A protein surface that mixes oily side chains, charged groups and exposed backbone poses a chemical problem: a binder has to cover the oily parts without stranding polar groups away from water. Here that surface belongs to the small subunit of anthranilate 1,2-dioxygenase, and its partner is a 93-residue minibinder. All structures and binding outcomes below are predicted by computer, not measured.

Target sequence: MMGLPTLEQMQLQHAAAQVNALHAELIDDDRLEEWPDLFEENCRYSVISAENHNRSLNLAAVFCDSRGMLVDRIVSLRRANIFPAHSYRHILGPTRVKSTSGQIVTTQTNYVVLMTRNDGQTSIYNSGKYVDEIDVSGAAPRFLSKTAIFDTHLIDTMMVRPI

Starting binder: EAKGLANIFKSSKGKWYLEVQIQKEGKLEFFNAEISSEDLSKEEIIDKLLEKVKEKGDKEAEKILEKAKEKGGLEEPSEKSAEVLIEVAKKLN

This is the structural model for those sequences.
């Protein structure tokens, strides 16, 4: 049974929720060039199916091990990848602080990514949870790692935008 | 015919990776393969891939790699060409 949070615990939860909200906002507003700045230089970003994650398989759908790799992915999206026009809308559940270790906060957040195509139809593109490690030592919280563990088995089109 | 997506990225550890997404029978499949851990440029990695693709005779894959030198990323491969690219990438170690 959990007791009432301290002010510091409330501040950490709020900071974690804010960086996750900003993650979604930057992606949904197509501000992808700003998105890597939410991560530490030596970060990790992974998108993996729940099946592969539960089996400890080393088969991420998307894998980046640095901010530089995130930037490269955005450059590829802008300059090279061909994909049907679409937009995202992230819907996030509450960000729950699971633990802290020094200046690193471990969190879990449920998500749904809705996709709207040129025909105006909105569908559920991807859903799952984020398991994040957030570094709160600096002026602003930044992801040390973000792992999107998705439940969606039938992904409609190529996963080109960040989840 | 299923559409694909392919990218070539360099990790923070200097390793080159091929990422491929292929739509097969209504399911999106994801592949990631380390191409090389050598200290090479993207152009050099693409040239190595191109040598191996030419041995396979897949003209679409050749065209995709040639354009990647100009654009920095791979165009949408067919399922066949995506599989050729994955096979070639794995053999470059």
């Amino acid at each position: 049974m959990m007791g009432l949070p301290t002010l510091e615990q409330m501040q950490l939860q709020h900071a974690a929720a804010q960086v996750n909200a900003l993650h979604a906002e930057l992606i949904d507003d197509d501000r992808l060039e700003e998105w890597p700045d939410l991560f530490e230089e030596n970060c990790r970003y992974s998108v993996i199916s729940a099946e592969n994650h539960n089996r400890s398989l080393n088969l991420a759908a998307v894998f980046c091990d640095s901010r530089g790799m995130l930037v490269d992915r955005i450059v590829s999206l802008r300059r090279a990848n061909i994909f049907p026009a679409h937009s995202y809308r992230h819907i996030l559940g509450p960000t729950r602080v699971k633990s802290t270790s020094g200046q690193i906060v471990t969190t879990q957040t449920n998500y749904v990514v809705l996709m709207t195509r040129n025909d105006g139809q909105t569908s559920i593109y991807n859903s799952g949870k984020y398991v994040d490690e957030i570094d709160v030592s600096g002026a602003a919280p930044r992801f040390l790692s973000k792992t999107a563990i998705f439940d969606t088995h039938l992904i409609d089109t190529m996963m080109v935008r960040p989840i | 015919e299923a559409k694909g997506l392919a990218n070539i990225f360099k990790s923070s550890k200097g390793k080159w990776y091929l990422e491929v997404q292929i739509q097969k029978e209504g399911k999106l499949e994801f592949f990631n393969a380390e191409i090389s851990s050598e200290d090479l440029s993207k152009e050099e990695i693409i040239d190595k891939l191109l040598e191996k693709v030419k041995e396979k005779g897949d003209k679409e894959a050749e065209k995709i790699l040639e354009k990647a030198k100009e654009k920095g990323g791979l165009e949408e491969p067919s399922e066949k060409s995506a599989e050729v690219l994955i096979e070639v990438a794995k053999k470059l170690n």

Each step makes substitutions in the best design so far and is compared with it. Residues belong to the binder unless identified as the target's.

## Step 1: Positions 30 and 74

Phe30, on strand 3, rests against target Ala61, Ile155 and Met159, while loop residue Leu74 grazes target Ala80 and Asn81. Do Phe30→Arg and Leu74→Pro compromise binding?

Yes, predicted binding suffers badly, and no reliable pose emerges. A charge in an oily patch is a plausible cause, though proline may also distort the loop.

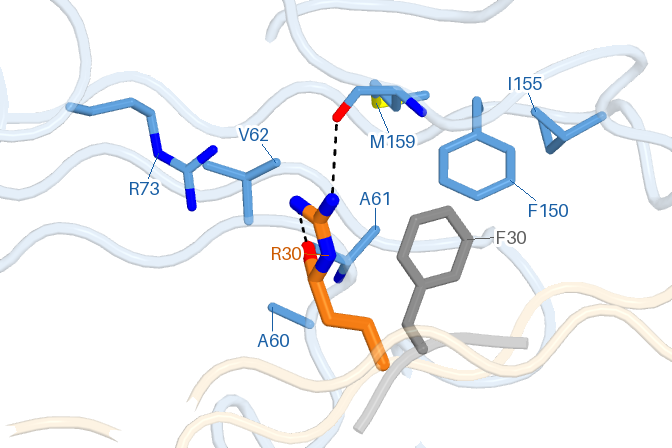
Phe30→Arg near target Ala61, Ile155 and Met159, with the old side chain gray, the new one orange and target residues blue. Dashes in these pictures mark polar contacts in a single prediction; the text counts only contacts that most of the models share.

## Step 2: Positions 11, 30 and 74

Ser11, on strand 1, brushes target Asp65 and Met69. What would you expect from Ser11→Ile, together with Phe30→Val at the oily patch and Leu74→His in the loop?

Expect much weaker binding. The binder's placement becomes uncertain. Valine is nonpolar but may be too short to replace the ring, although the other substitutions could share the blame.

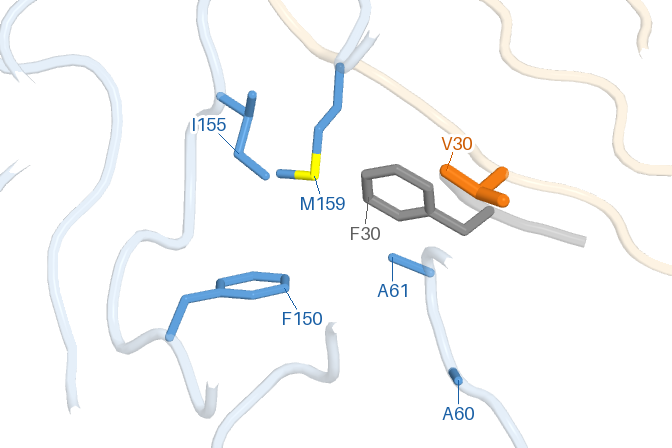
Phe30→Val overlaid on the earlier pose, near target Ala61, Ile155 and Met159.

## Step 3: Positions 10 and 28

Lys10, on strand 1, lightly contacts target Met69 and Asp72; Leu28, on strand 3, lies against target Ile155 and Met158. Is binding impaired by Lys10→Gln and Leu28→His?

Yes, it is predicted to be impaired, with no dependable pose. The more polar histidine may suit those oily neighbors poorly, but its effect is not isolated.

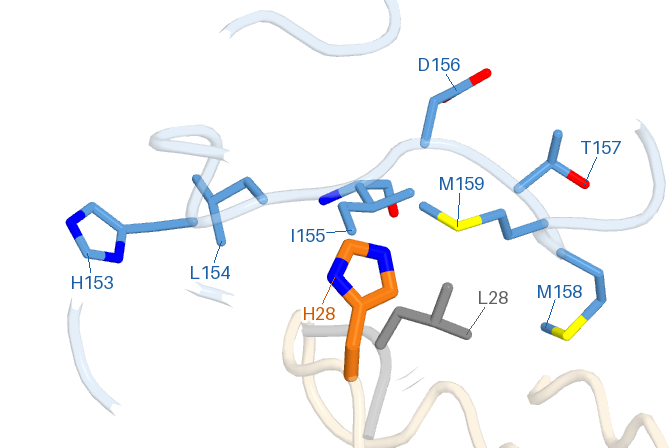
Leu28→His overlaid on the earlier pose, near target Ile155 and Met158.

## Step 4: Positions 11, 13 and 30

Ser11 and loop residue Lys13 both skim target Asp65, and Phe30 covers the oily patch. Judge the Ser11→Lys, Lys13→Asn and Phe30→Ile variant: does binding drop?

Yes, computed binding drops steeply, leaving no trustworthy contacts to inspect. Branched isoleucine may be a poor stand-in for a flat ring, or position 11 may lack room for lysine.

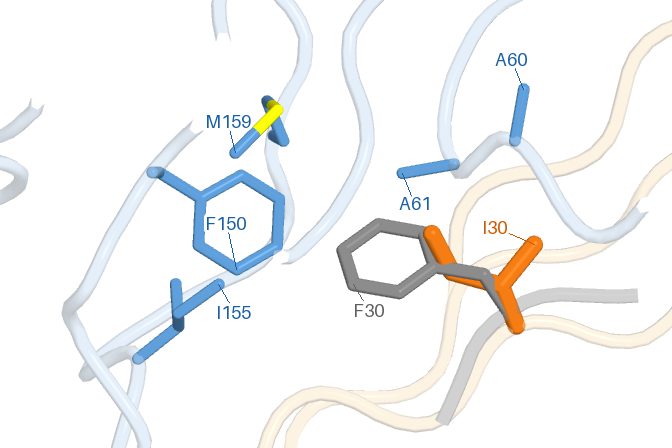
Phe30→Ile overlaid on the earlier pose, near target Ala61, Ile155 and Met159.

## Step 5: Position 5

Leu5, on strand 1, nestles against target Asn81, Met158 and Val160. Would you label Leu5→Lys a gain, a loss or neutral?

It is a predicted loss, and the binder finds no convincing placement. Lysine probably pays a price for bringing its charge between methionine and valine.

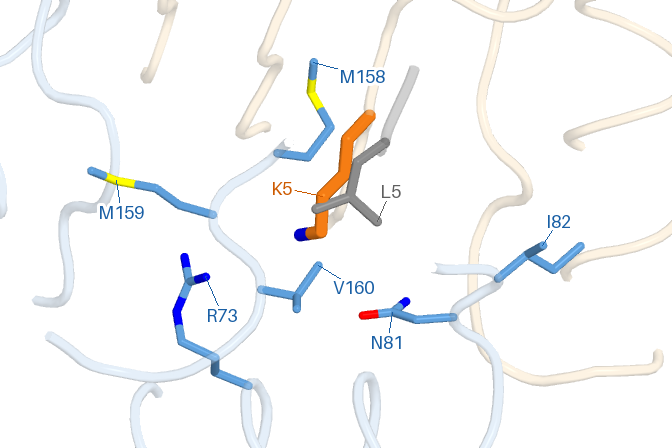
Leu5→Lys near target Asn81, Met158 and Val160.

## Step 6: Position 5 again

Leu5→Phe offers the same three target residues a larger nonpolar group. Is binding lower or higher afterward?

Predicted binding is far lower, again without a reliable pose. Since both lysine and phenylalanine fare poorly, leucine's size and shape seem to matter along with its oiliness.

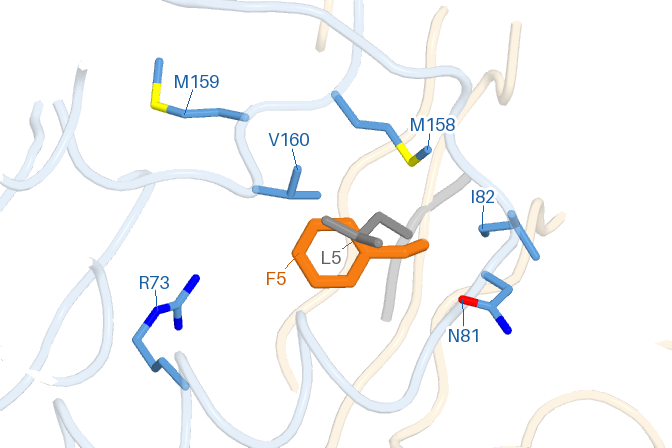
Leu5→Phe near target Asn81, Met158 and Val160.

## Step 7: Positions 11, 27 and 31

Ser11 grazes target Asp65 and Met69. On strand 3, Lys27 brushes target His153 and Leu154, while Phe31 makes no lasting contact. Do Ser11→Gly, Lys27→Asn and Phe31→Tyr compromise binding?

No, the prediction improves, and all three are carried forward. Asn27 hydrogen-bonds to the backbone of target His153 and Ile155 and leans on target Leu154. Gly11 still only grazes the target, and Tyr31 has no steady contact.

Elsewhere, Leu28 pairs backbone to backbone with target Ile155, the Lys10 backbone bonds to target Asp72, and Tyr17 meets target Met69. Better seating of strand 3 may explain the gain, but no single substitution can claim it.

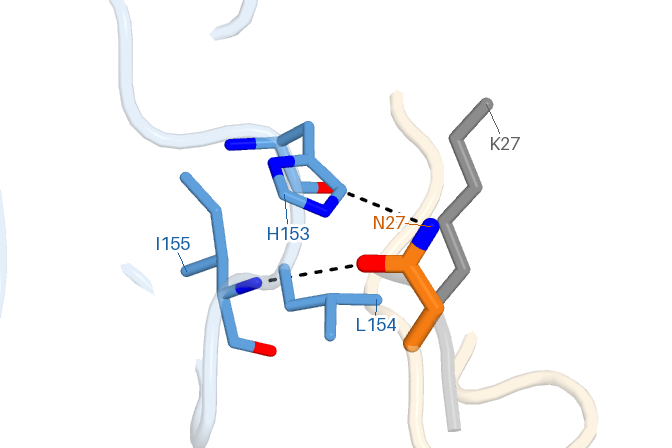
Lys27→Asn near target His153, Leu154 and Ile155.

## Step 8: Position 23

Gln23, on strand 2, hydrogen-bonds to the backbone of target Asp156. What would you expect from Gln23→Leu?

Expect much stronger binding; the substitution is kept. Leu23 gives up the bond and lies against the same target residue. An exposed hydrogen bond competes with water and often earns little, so nonpolar packing may be worth more here. Leucine may also steady the strand.

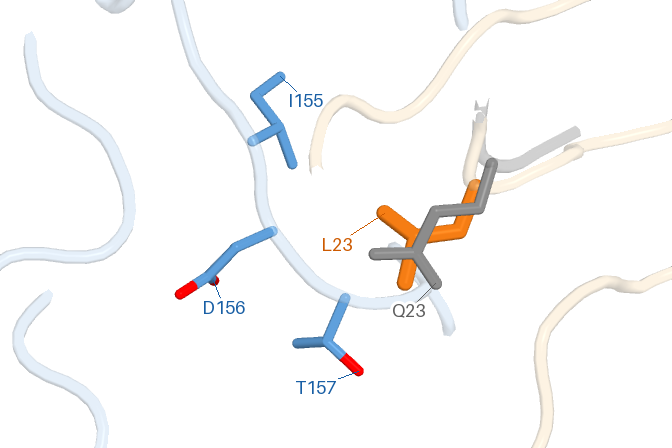
Gln23→Leu near target Ile155, Asp156 and Thr157.

## Step 9: Position 1

Glu1, at the start of the chain, has no persistent target contact. Is binding impaired by Glu1→Gln?

No, predicted binding is preserved, and the best design so far stays unchanged. Gln1 finds no steady partner either, so this charge probably matters little.

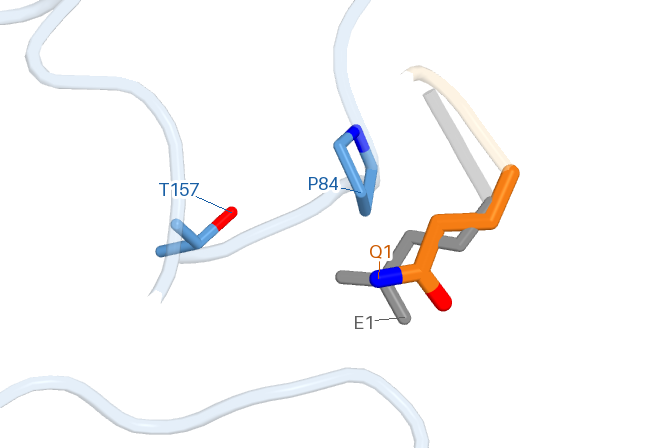
Glu1→Gln with target Pro84 and Thr157.

## Step 10: Position 11

Gly11 lightly touches target Asp65, Ser66 and Met69. Judge Gly11→His: does binding drop?

Yes, modelled binding drops sharply. His11 presses against target Asp65 and Met69, but Tyr17 loses its packing and hydrogen bond with target Asp65, and the Lys10 backbone releases target Asp72. The ring probably crowds a spot where the two proteins approach closely.

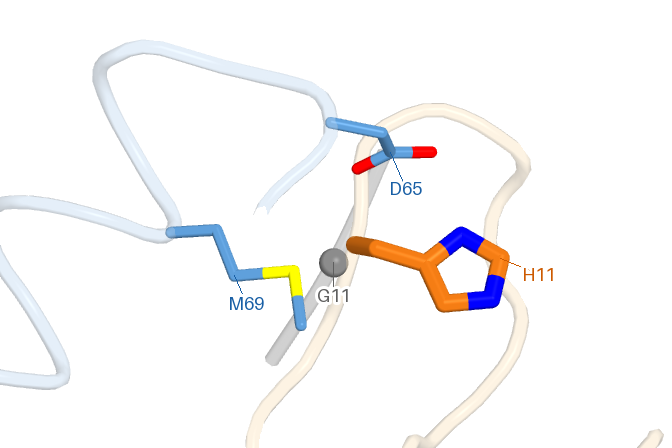
Gly11→His near target Asp65 and Met69.

## Step 11: Positions 9 and 19

Phe9, on strand 1, lies across a target helix at Met69, Asp72 and Arg73. Glu19, on strand 2, forms a salt bridge with that arginine. Is Phe9→Tyr with Glu19→Asn a gain, a loss or neutral?

It is a large predicted loss. Tyr9 keeps the packing and adds a hydrogen bond to target Arg73, which Asn19 scarcely reaches. Lys10 loses its bond to target Asp72, and Phe30 leaves target Met159. The missing salt bridge is a likely cause, though tyrosine could contribute.

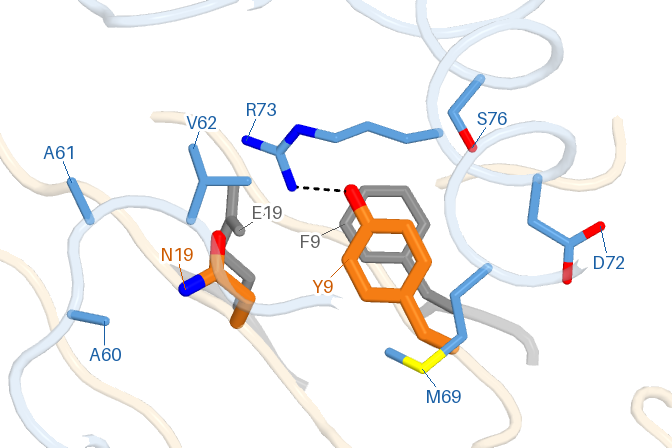
Phe9→Tyr and Glu19→Asn near target Met69, Asp72 and Arg73.

## Step 12: Positions 21, 28 and 71

Gln21, on strand 2, touches target Met159 and hydrogen-bonds to its backbone. Leu28 contacts target Ile155, Thr157 and Met158, while Lys71, on helix 2, skims target Arg79 and Ala80. Is binding lower or higher after Gln21→Asp, Leu28→Phe and Lys71→Leu?

Computed binding is much lower, with no clear pose. Aspartate lacks glutamine's reach and hydrogen-bond donor, and phenylalanine may overfill leucine's space, but the effects cannot be separated.

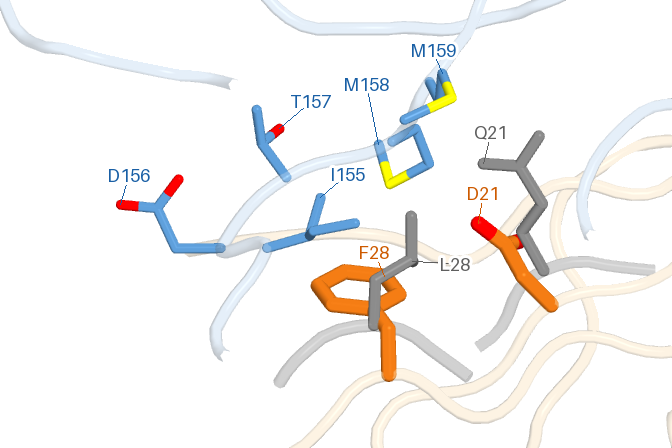
Leu28→Phe and Gln21→Asp overlaid on the earlier pose, near target Ile155, Met158 and Met159.

## Step 13: Positions 11, 27 and 42

Gly11 sits near target Asp65, Ser66 and Met69. Asn27 touches target Leu154 and bonds to the target Ile155 backbone; Lys42, on helix 1, has no stable contact. Do Gly11→Ser, Asn27→Lys and Lys42→Phe compromise binding?

No, the prediction roughly matches the best design so far, which is retained. Ser11 touches the target lightly, Phe42 has no steady partner, and Lys27 keeps the packing without the bond. Lys10 and Tyr17 lose their holds on target Asp72 and Asp65, respectively.

New contacts with target Ser76, Asn81 and Ile82 may compensate. The same Lys10 and Tyr17 contacts vanish in step 10, so their loss alone seems insufficient to explain that result.

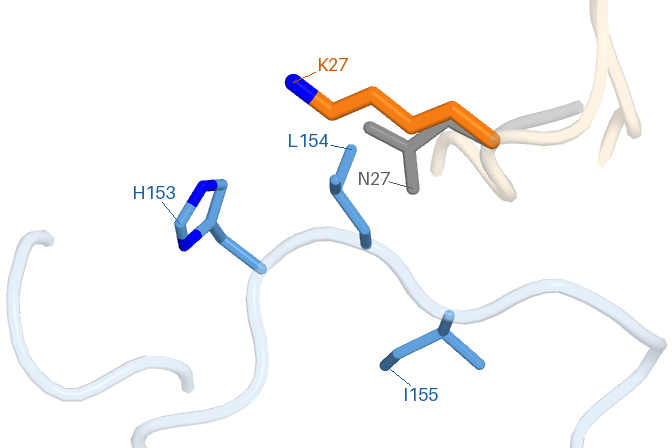
Asn27→Lys near target His153, Leu154 and Ile155.

## Step 14: Position 21

Gln21 both lies against target Met159 and bonds to its backbone. What would you expect from Gln21→Met alone?

Expect far weaker binding. The complex has no credible arrangement. Methionine has similar length but no amide, which suggests that this hydrogen bond is valuable, unlike the one surrendered at position 23.

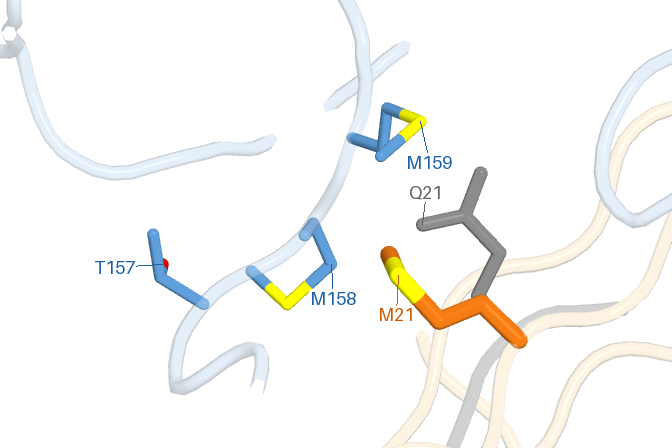
Gln21→Met overlaid on the earlier pose, near target Thr157, Met158 and Met159.

## Step 15: Positions 1, 10 and 28

Glu1 has no regular partner, the Lys10 backbone bonds to target Asp72, and Leu28 holds target Ile155, Thr157 and Met158. Is binding impaired by Glu1→Asp, Lys10→Ala and Leu28→Arg?

Yes, severely, in the prediction. The binder shifts, and the Ala10 backbone bonds to target Ser76 instead. Arg28 loses leucine's packing and backbone pairing, while Gln21, Leu23 and Asn27 each lose a contact with the same target loop. A charge at this oily anchor is the likeliest culprit, though it is not tested alone.

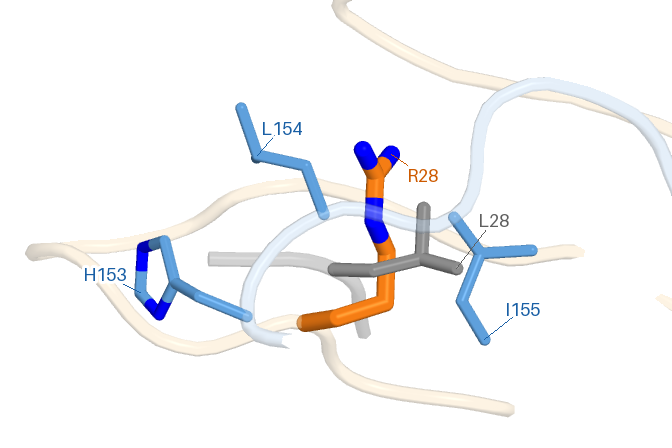
Leu28→Arg near target His153, Leu154 and Ile155, with the old binder overlaid on the new pose.

## Step 16: Positions 74 and 77

Leu74 now grazes target Ala80 and Ile82, and its loop neighbor Pro77 makes no consistent contact. Judge Leu74→Phe with Pro77→Val: does binding drop?

No, predicted binding climbs, and both are kept. The Phe74 backbone hydrogen-bonds with target Asn81, including its backbone, and Glu75 settles against target Ile82. Val77 has no steady contact. Since the new bonds use the main chain, the pair probably helps by reshaping the loop.

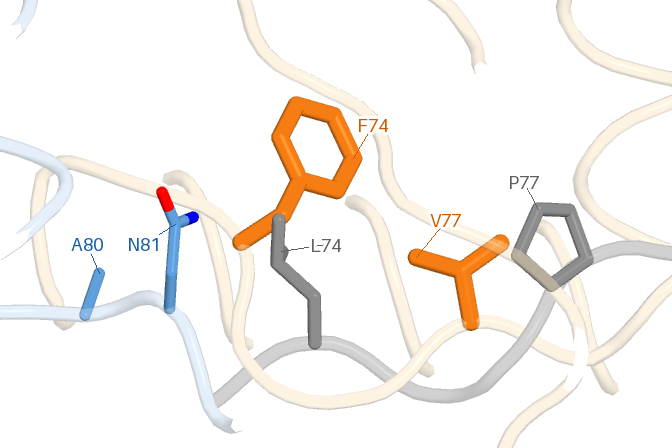
Leu74→Phe and Pro77→Val near target Ala80 and Asn81.

## Step 17: Position 6

Ala6, on strand 1, just reaches target Asn81. Would you label Ala6→Lys a gain, a loss or neutral?

It is a large computed loss. Lys6 finds no lasting target partner. Phe74 loses its backbone pairing with target Asn81, Glu75 leaves target Ile82, and a salt bridge between Lys42 and target Asp72 disappears. The long, charged side chain may disturb the binder's own packing.

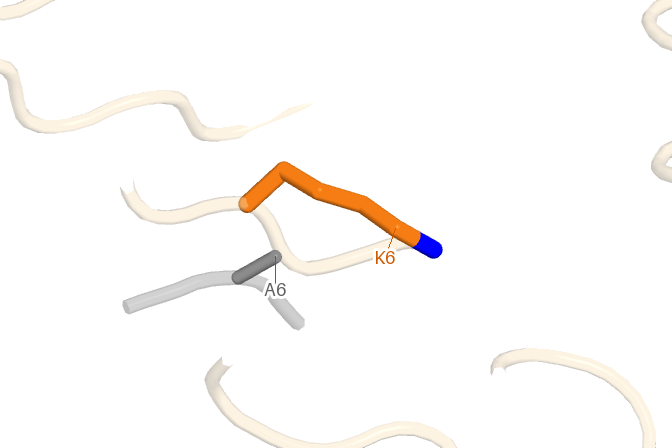
Ala6→Lys, with no target residue close enough to draw.

## Step 18: Positions 3, 75 and 76

Among the loop residues, Lys3 brushes target Met158, while Glu75 and Glu76 rest on target Ile82. Is binding lower or higher after Lys3→Arg, Glu75→Asp and Glu76→Asp?

Neither: predicted binding is essentially the same, and the substitutions are not kept. Arg3 and Asp75 preserve the earlier contacts, while Asp76 touches more lightly. Conserving each charge probably limits the disturbance.

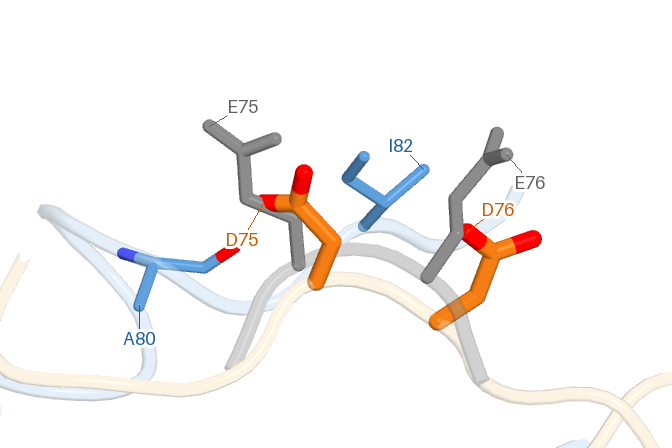
Glu75→Asp and Glu76→Asp near target Ala80 and Ile82.

## What the predictions favor

The best design overall comes from step 16 and is predicted to bind far better than the start, with a confidently modelled interface. It carries Ser11→Gly, Gln23→Leu, Lys27→Asn, Phe31→Tyr, Leu74→Phe and Pro77→Val.

Final binder: EAKGLANIFKGSKGKWYLEVQILKEGNLEFYNAEISSEDLSKEEIIDKLLEKVKEKGDKEAEKILEKAKEKGGFEEVSEKSAEVLIEVAKKLN

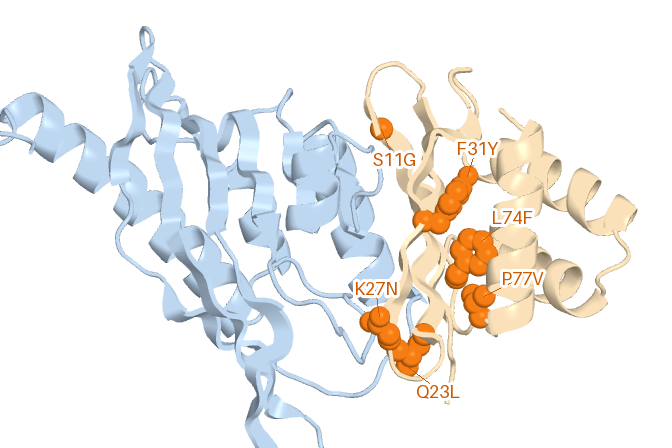
The final complex, with the target pale blue, the binder pale orange and the changed side chains as orange spheres.

The predictions favor well-fitted nonpolar side chains along the target loop from Ile155 to Met159: leucine at binder positions 5, 23 and 28, and phenylalanine at 30. Single substitutions support the choices at 5 and 23, whereas the evidence for 28 and 30 comes from combinations.

They also favor particular polar partners: a glutamine at 21 for the target Met159 backbone and, less certainly, Glu19 beside Phe9 for target Arg73. Backbone pairing from Leu28 to target Ile155 and from Phe74 to target Asn81 accompanies gains.

Positions 6 and 11 appear to need small side chains, while 1, 3, 75 and 76 tolerate conservative changes. The predictions argue against charges in the oily contacts, a bulky ring at 5 or 11, and removing the amide at 21.